Scientist: One glutamate stands out on this target, the DUF2185 domain-containing protein from Silvimonas: it is the only acidic residue on the strands of the binding site, with phenylalanine, tyrosine and valine for company. The binder is a nanobody, and both chains are numbered straight along the sequence.

Target sequence: MASSENQNNEQLDAKYSAHCIVSNRVLKDGARVGFLYREAADRDDDSGWCITAGDESQDYMDDVTNVSYVTLSAVLKCDSTIMNLLDSEVGAEYVRVGSSALFVRA
Starting nanobody, the first reference: QVQLQESGGGLVQAGGSLRLSCAASGRTDDILGMGWFRQAPGKEREFVATVFFEEDLTVYADFVKGRFTLSRDNAKNMVYLQMNSLKPEDTAVYYCGATARSKSGGRPYLTFYWGQGTQVTVSS

Structure prediction before any mutation:
């Protein structure tokens, strides 16, 4: 018997199965997404998205132990406010406005 | 690098007004937006208002409730915060902030620049 939460997670997993690079600030440390951008990808399982809290130093992001390669659904379970942005084309970049749910195109 | 210089802070009685100014200099072409944050003693820094230049979009924190107005110079290097109907609860150090987009090694990233802060004190 699946709860409503389990059914919602199954729907997310099915729709958002492509992978992304995500900062462990978001995935593991509970930070909200603050900056995300989409690059070209050469694999079908890679969405091209790079998703960050936006406050990471360059050295932090350059260290491969500080990022993870996970499904978009895993990131949406951490922060669902980016969902409407994920169908944007390659080259899209977004910045969160203050502490709101609103993003602007960078 | 971007440098931010605040001015306009001071002491004012409750109900009064102050106008804060922030000038940006240096490599300003990469600045996406500028705004204001504040920090009262013993509290975390909190968002007050930000304008994003390309979108011409200004966003205010809920506590502002129309008392503060963020504006900018057409040159995009200056922002102003007009603070009206000031309350003792508005007492804080006010920081100008700028969000810049940069690229290093082909990867875009954000850099946040902060001014030194300007003290606003509202007496009852």

How does the starting nanobody meet that glutamate?

Colleague: The glutamate is target Glu93, and binder Arg101, in CDR3, forms a salt bridge with it. Nearby in CDR3, binder Pro108 lies against target Phe35, Tyr37 and Glu93, and Leu110 against target Phe35 and Val95. Binder Phe52, in CDR2, covers target Val95, Val97 and Val104. Binder Arg107 pairs with target Asp62 on a helix. All of this is modelled: structures and changes in binding alike are predictions, not measurements.

Scientist: The first trial joins two CDR3 substitutions, Tyr109→Gly and Phe112→Asp. The old Tyr109 touches target Gln58, and Phe112 rests on target Gly54. What happens?

Colleague: Predicted binding is greatly reduced, so the reference stays. Neither new residue settles into a reliable position, so there are no new contacts to read. A likely factor is the loss of two aromatic side chains at once, though the pair can't be separated.

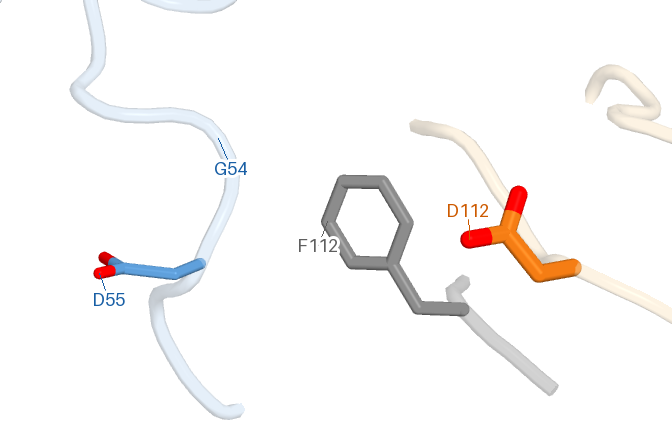
Phe112→Asp near target Gly54 and Asp55, with the old side chain in gray, the new one in orange and the target in blue. Each close-up shows one of several predicted models, with close polar atoms joined by dashes; the description keeps to bonds found in a majority of the models.

Scientist: Next, Gly106→Arg with Leu110→Ile, also in CDR3. Gly106 only grazes target Glu39, while Leu110 sits on target Phe35 and Val95.

Colleague: Predicted binding is essentially unchanged, and the reference stays. Arg106 finds no lasting partner, and Ile110 keeps both of leucine's contacts. Swapping one greasy side chain for another of equal size probably costs little here.

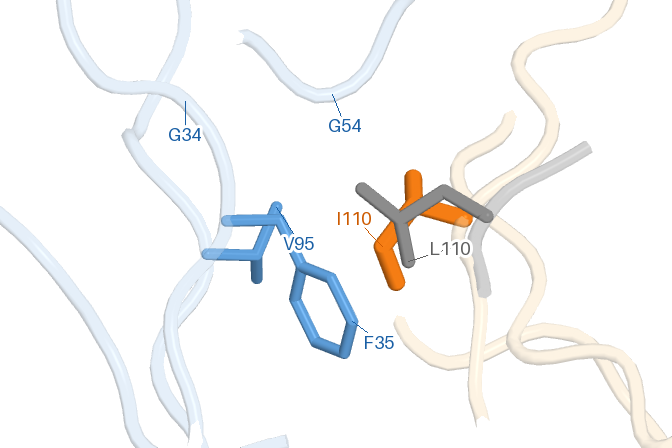
Leu110→Ile beside target Gly34, Phe35, Gly54 and Val95.

Scientist: Now a single substitution in CDR2, Glu55→Tyr. The glutamate leans on target Val104.

Colleague: Predicted binding is weaker, and the substitution is not kept. The model is unsure where Tyr55 goes. The ring's extra bulk may be hard to fit, but no contact confirms that.

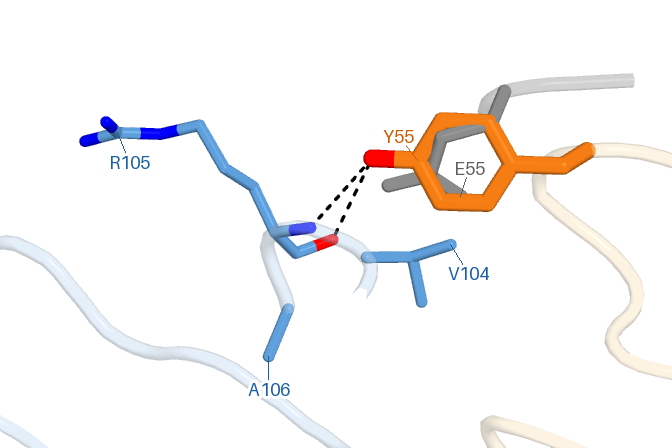
Glu55→Tyr near target Val104, Arg105 and Ala106.

Scientist: Pro108→Arg comes next, in the middle of CDR3. The proline covers target Phe35 and Tyr37 and touches Glu93.

Colleague: Predicted binding is much stronger, and Arg108 is carried into the new reference. It still lies against target Phe35 and Tyr37, adds a salt bridge with target Glu93, and its backbone hydrogen-bonds to Tyr37. The likely gain is a positive charge facing the glutamate. The salt bridge from binder Arg107 to target Asp62 disappears, evidently an affordable loss.

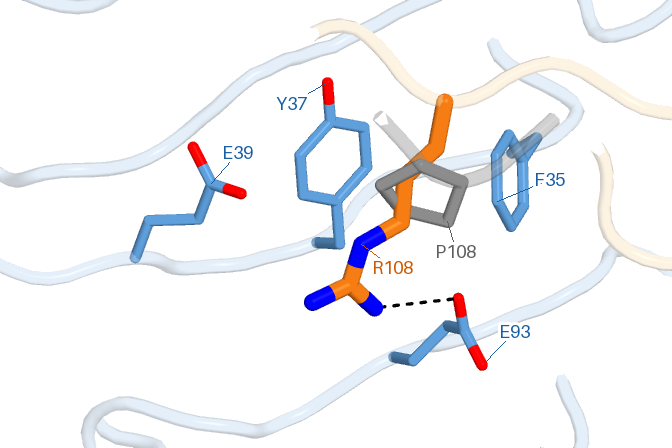
Pro108→Arg with target Phe35, Tyr37, Glu39 and Glu93.

Scientist: On that reference, Arg107→Asn goes in with Phe112→Leu. Arg107 now makes only light contact with target Ile21, Tyr37, Met61, Val64 and Val67, and Phe112 makes light contact with Gly54.

Colleague: The pair is expected to reduce affinity severely, so the reference stands. Asn107 holds on to nothing, while Leu112 reaches target Phe35 and Val95. The whole binder also shifts, and CDR2 loses its contacts with target Arg105 and Ala106. With the pose moved, the loss can't be pinned on either substitution.

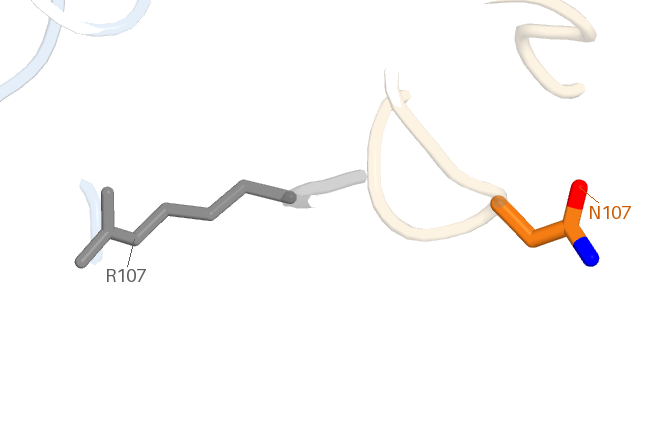
Arg107→Asn, with the old binder laid onto the new pose; no target residue is close enough to be drawn.

Scientist: What of Arg101→Ile together with Leu110→Ile? Arg101 is salt-bridged to target Glu93, and Leu110 covers target Phe35.

Colleague: Predicted binding falls sharply, and neither is kept. Ile101 still touches target Glu93, and Phe35 too, but it has no charge to offer the acid, which is the probable weakness. Ile110 gains contact with target Gly54 and Val95, so its own part is unclear.

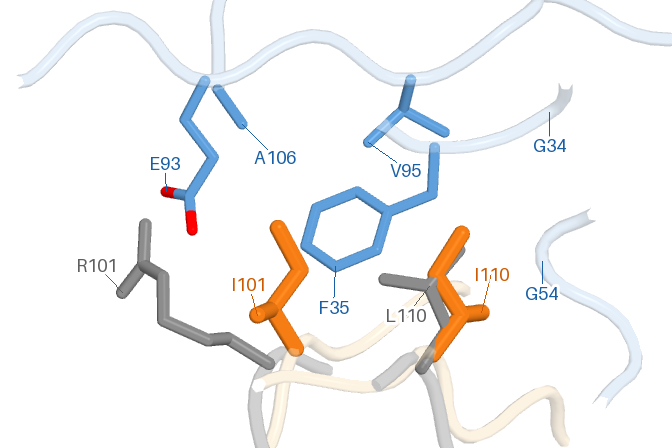
Arg101→Ile and Leu110→Ile with target Gly34, Phe35, Gly54, Glu93, Val95 and Ala106.

Scientist: Then Leu110→Ile alone, on the same reference, would help to separate them.

Colleague: It does. Predicted binding is reduced, though less than with the pair, so the loss of Arg101 probably adds harm of its own. The reference is unchanged. Ile110 touches target Phe35 and Gly54, so its direct contacts don't explain the drop. Elsewhere, binder Ser104 and Tyr109 lose contacts with target Gln58.

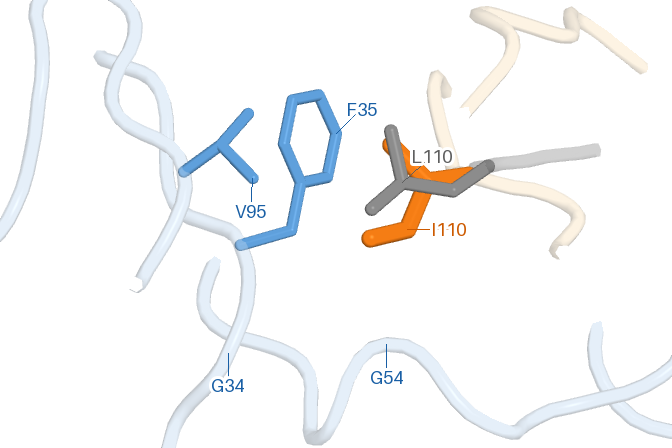
Leu110→Ile alone, near target Gly34, Phe35, Gly54 and Val95.

Scientist: Next is Glu54→Ala in CDR2 with Arg107→Leu in CDR3. Glu54 touches target Arg105 and Ala106; Arg107 still only skims its greasy surroundings.

Colleague: Predicted binding is improved, and both substitutions join the reference. Leu107 nestles against target Ile21, Tyr37, Cys50 and Met61, a mostly nonpolar patch that probably suits leucine better than a charged side chain. Ala54 keeps target Ala106. Binder Ser104 also gains a side-chain hydrogen bond to the backbone of target Met61. The two substitutions' shares can't be told apart.

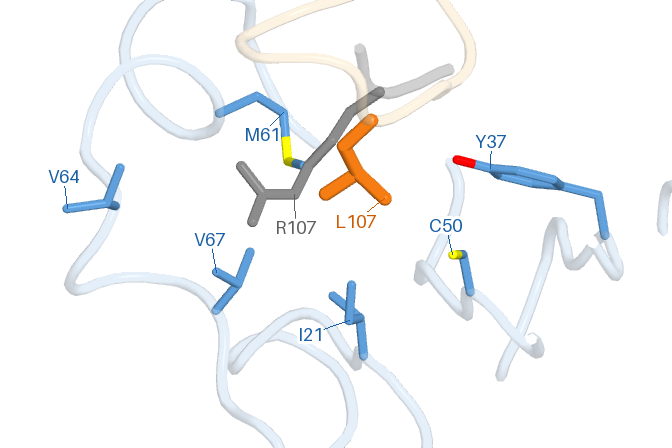
Arg107→Leu among target Ile21, Tyr37, Cys50, Met61, Val64 and Val67.

Scientist: Glu55→Tyr returns, this time with Leu110→Tyr. Glu55 touches target Val104 and Arg105, and Leu110 touches Phe35 and Gly54.

Colleague: Predicted binding is much weaker, and the reference stays. Neither tyrosine can be placed with any certainty. Tyr55 already looked unfavorable alone on the starting design; Tyr110 may add to the harm, perhaps because it is larger and more polar than leucine.

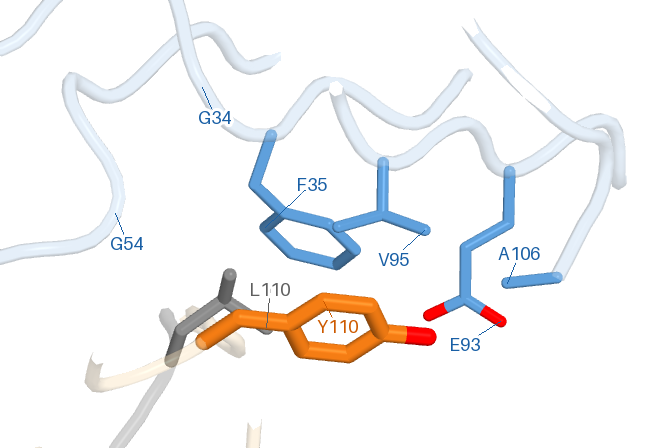
Leu110→Tyr near target Gly34, Phe35, Gly54, Glu93, Val95 and Ala106.

Scientist: And Val59→Ile in CDR2 with Leu110→His? Val59 meets target Val97, and Leu110 has the same partners as before.

Colleague: A large loss of affinity is expected, and neither is carried forward. The positions of both new side chains are uncertain. Histidine is more polar than leucine, which may suit target Phe35 poorly, but the isoleucine could contribute too.

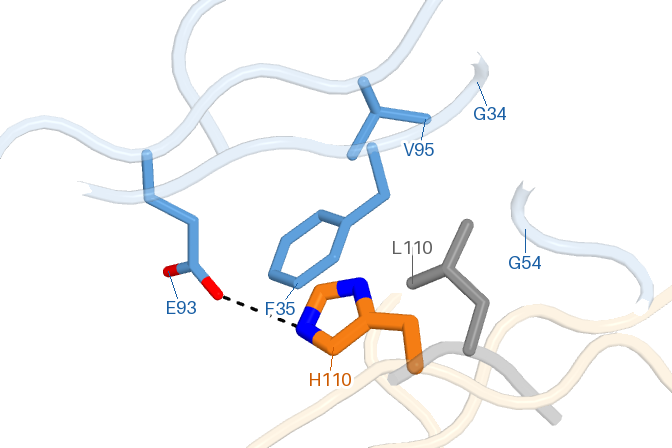
Leu110→His near target Gly34, Phe35, Gly54, Glu93 and Val95.

Scientist: The next trial pairs Leu32→Tyr in CDR1 with Arg108→Gly. Leu32 touches target Ala106; Arg108 has its salt bridge with Glu93 and its contacts with Phe35 and Tyr37.

Colleague: Predicted binding drops steeply, leaving the reference as it was. Neither residue is placed reliably. Glycine has no side chain to pair with target Glu93, a likely part of the loss, though Tyr32 can't be cleared.

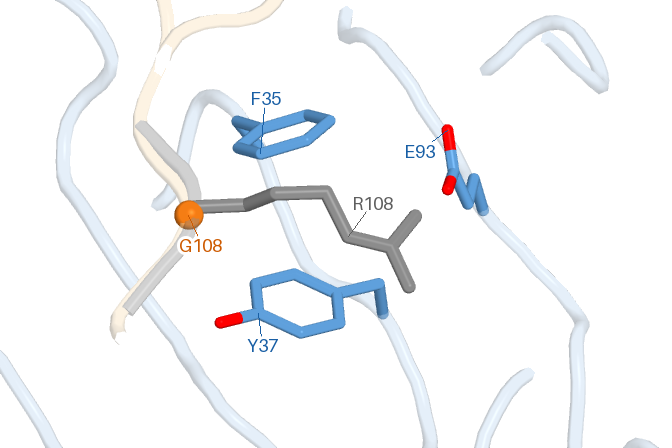
Arg108→Gly facing target Phe35, Tyr37 and Glu93.

Scientist: Now Glu55→Ala with Gly105→Asn. Glu55 touches target Val104 and Arg105, while Gly105 has no lasting contact.

Colleague: The pair is expected to enhance affinity, and both enter the reference. The Asn105 side chain hydrogen-bonds to the backbone of target Met61 and Asp62 and touches Val64. Ala55 keeps target Val104. A polar side chain where glycine offered none is the plausible gain, but the alanine may share in it.

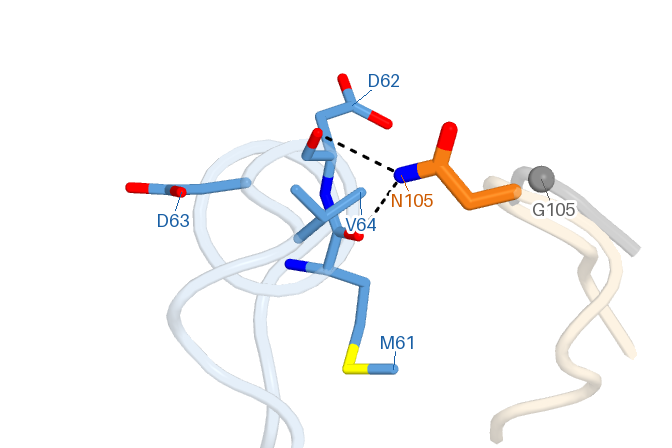
Gly105→Asn beside target Met61, Asp62, Asp63 and Val64.

Scientist: Arg101→Gly and Phe112→Tyr follow. Arg101 is salt-bridged to target Glu93, and Phe112 lightly touches Gly54.

Colleague: Predicted binding is far weaker, and the reference holds. Gly101 touches nothing steadily, whereas Tyr112 does sit on target Gly54. The lost charge opposite target Glu93 is the likelier cause, as with isoleucine at 101, but the pairing leaves doubt.

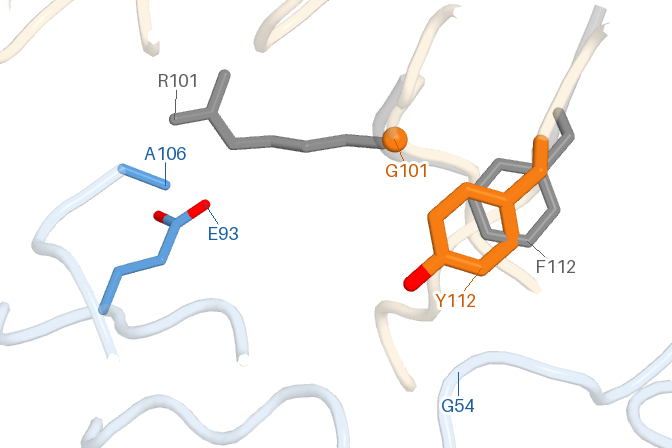
Arg101→Gly and Phe112→Tyr with target Gly54, Glu93 and Ala106.

Scientist: Phe52→Tyr in CDR2 is tried with Asn105→Arg. Phe52 covers target Val95, Val97 and Val104, and Asn105 has the bonds just described.

Colleague: Predicted binding barely moves, so the reference is retained. Tyr52 keeps all three valines and adds a side-chain hydrogen bond to the backbone of target Gly98. Arg105 keeps its bond to the Asp62 backbone but loses Met61 and Val64. Gains and losses may simply cancel.

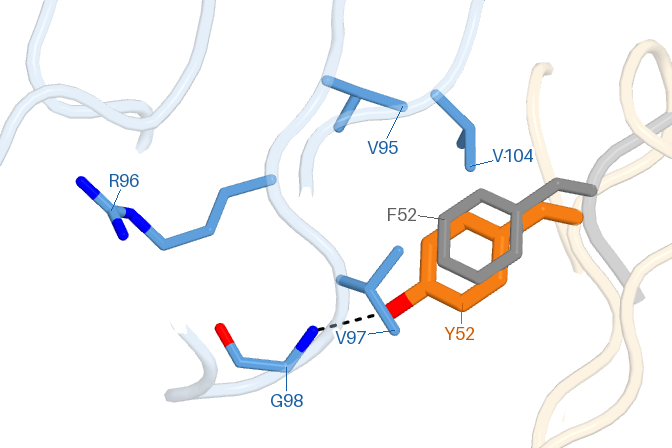
Phe52→Tyr over target Val95, Arg96, Val97, Gly98 and Val104.

Scientist: What about Leu32→Ile with Ser104→Pro? Leu32 touches target Ala106; the Ser104 side chain hydrogen-bonds to the Met61 backbone and to Asp62.

Colleague: Predicted binding is weaker, and neither is kept. Ile32 holds target Ala106 and adds Val95, but Pro104 touches nothing lastingly. Proline lacks serine's hydroxyl, so losing those hydrogen bonds probably hurts. Binder Asn105 loses its own bonds to the target backbone as well.

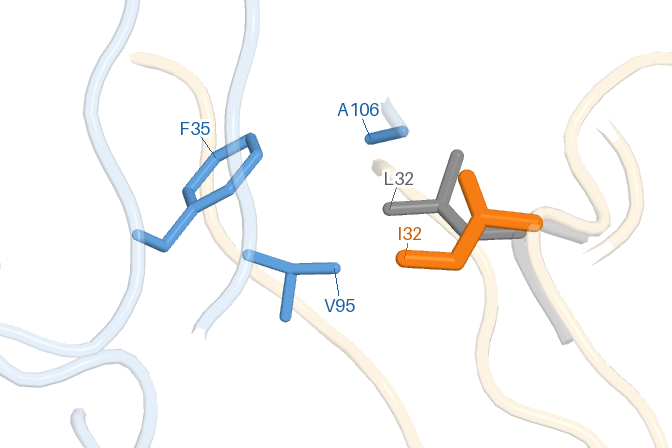
Leu32→Ile near target Phe35, Val95 and Ala106.

Scientist: Gly106→Met comes with Tyr109→Trp. Gly106 just brushes target Tyr37, and Tyr109 lies on Gln58 and Met61.

Colleague: Predicted binding is much reduced, despite added contacts, and the reference stays. Met106 reaches target Val64, and Trp109 spreads over Thr52, Glu56, Ser57, Gln58 and Met61. Binder Ser104, however, loses its contacts with target Met61 and Asp62. The larger side chains may disturb that neighbor; the contacts alone don't settle it.

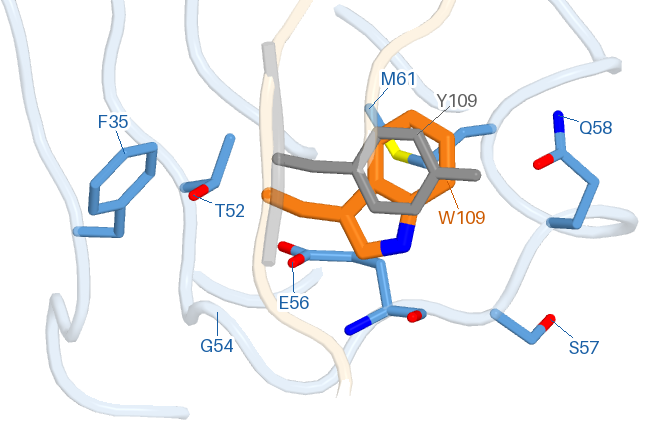
Tyr109→Trp among target Phe35, Thr52, Gly54, Glu56, Ser57, Gln58 and Met61.

Scientist: Last, Gly106→Phe with Tyr109→Ile, replacing the same two residues.

Colleague: This pair is also expected to reduce affinity, though less drastically. Phe106 touches target Asp62, Asp63 and Val64, and Ile109 keeps Gln58 and Met61. Again binder Ser104 loses its hydrogen bonds, which may matter more than the contacts gained.

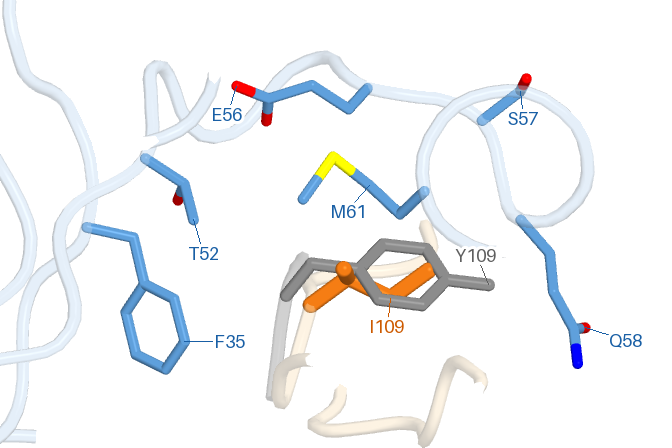
Tyr109→Ile near target Phe35, Thr52, Glu56, Ser57, Gln58 and Met61.

Scientist: So which design ends up as the overall best?

Colleague: The reference from the Glu55→Ala and Gly105→Asn trial. It carries five substitutions, Glu54→Ala, Glu55→Ala, Gly105→Asn, Arg107→Leu and Pro108→Arg, and its predicted binding is much stronger than the starting nanobody's.

Final design: QVQLQESGGGLVQAGGSLRLSCAASGRTDDILGMGWFRQAPGKEREFVATVFFAADLTVYADFVKGRFTLSRDNAKNMVYLQMNSLKPEDTAVYYCGATARSKSNGLRYLTFYWGQGTQVTVSS

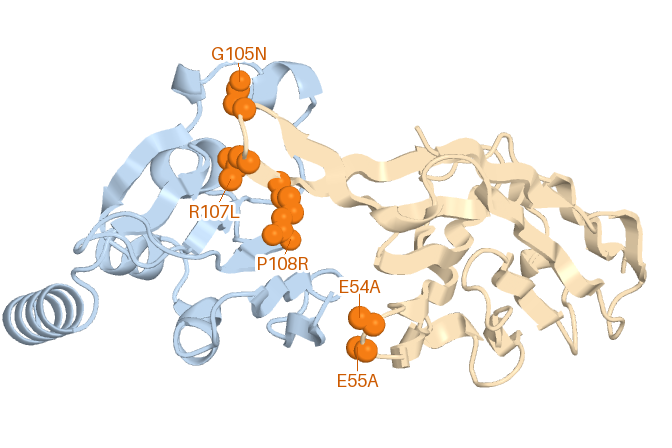
The whole final complex, target in pale blue and binder in pale orange, with side chains that differ from the start as orange spheres.

Scientist: What does this target want from a binder, then?

Colleague: The predictions favor positive charge opposite target Glu93. Arg108 is the clearest case, since it was substituted alone; Arg101 looks valuable too, as both uncharged replacements did badly, though always in company.

Beside that charge, they favor a greasy residue at 107, where leucine meets target Ile21, Tyr37, Cys50 and Met61. Leucine also looks best at 110, against target Phe35. Isoleucine there was neutral in a pair on the starting design but harmful alone once Arg108 was present, and tyrosine and histidine appeared only in poor pairs.

Along the target's helix, small polar side chains at 104 and 105 suit the exposed backbone of Met61 and Asp62. Asparagine at 105 is not uniquely good, since arginine came out level when paired with Tyr52. In CDR2, an aromatic residue at 52 covers the valines, and alanine is tolerated at 54 and 55, while tyrosine at 55 is best avoided.

More contact is not automatically better. Bulky residues at 106 came with losses when 109 changed too, so glycine and tyrosine remain the safer choices there. Every replacement of Phe112 also sat in a losing pair, which is a reason for caution rather than proof.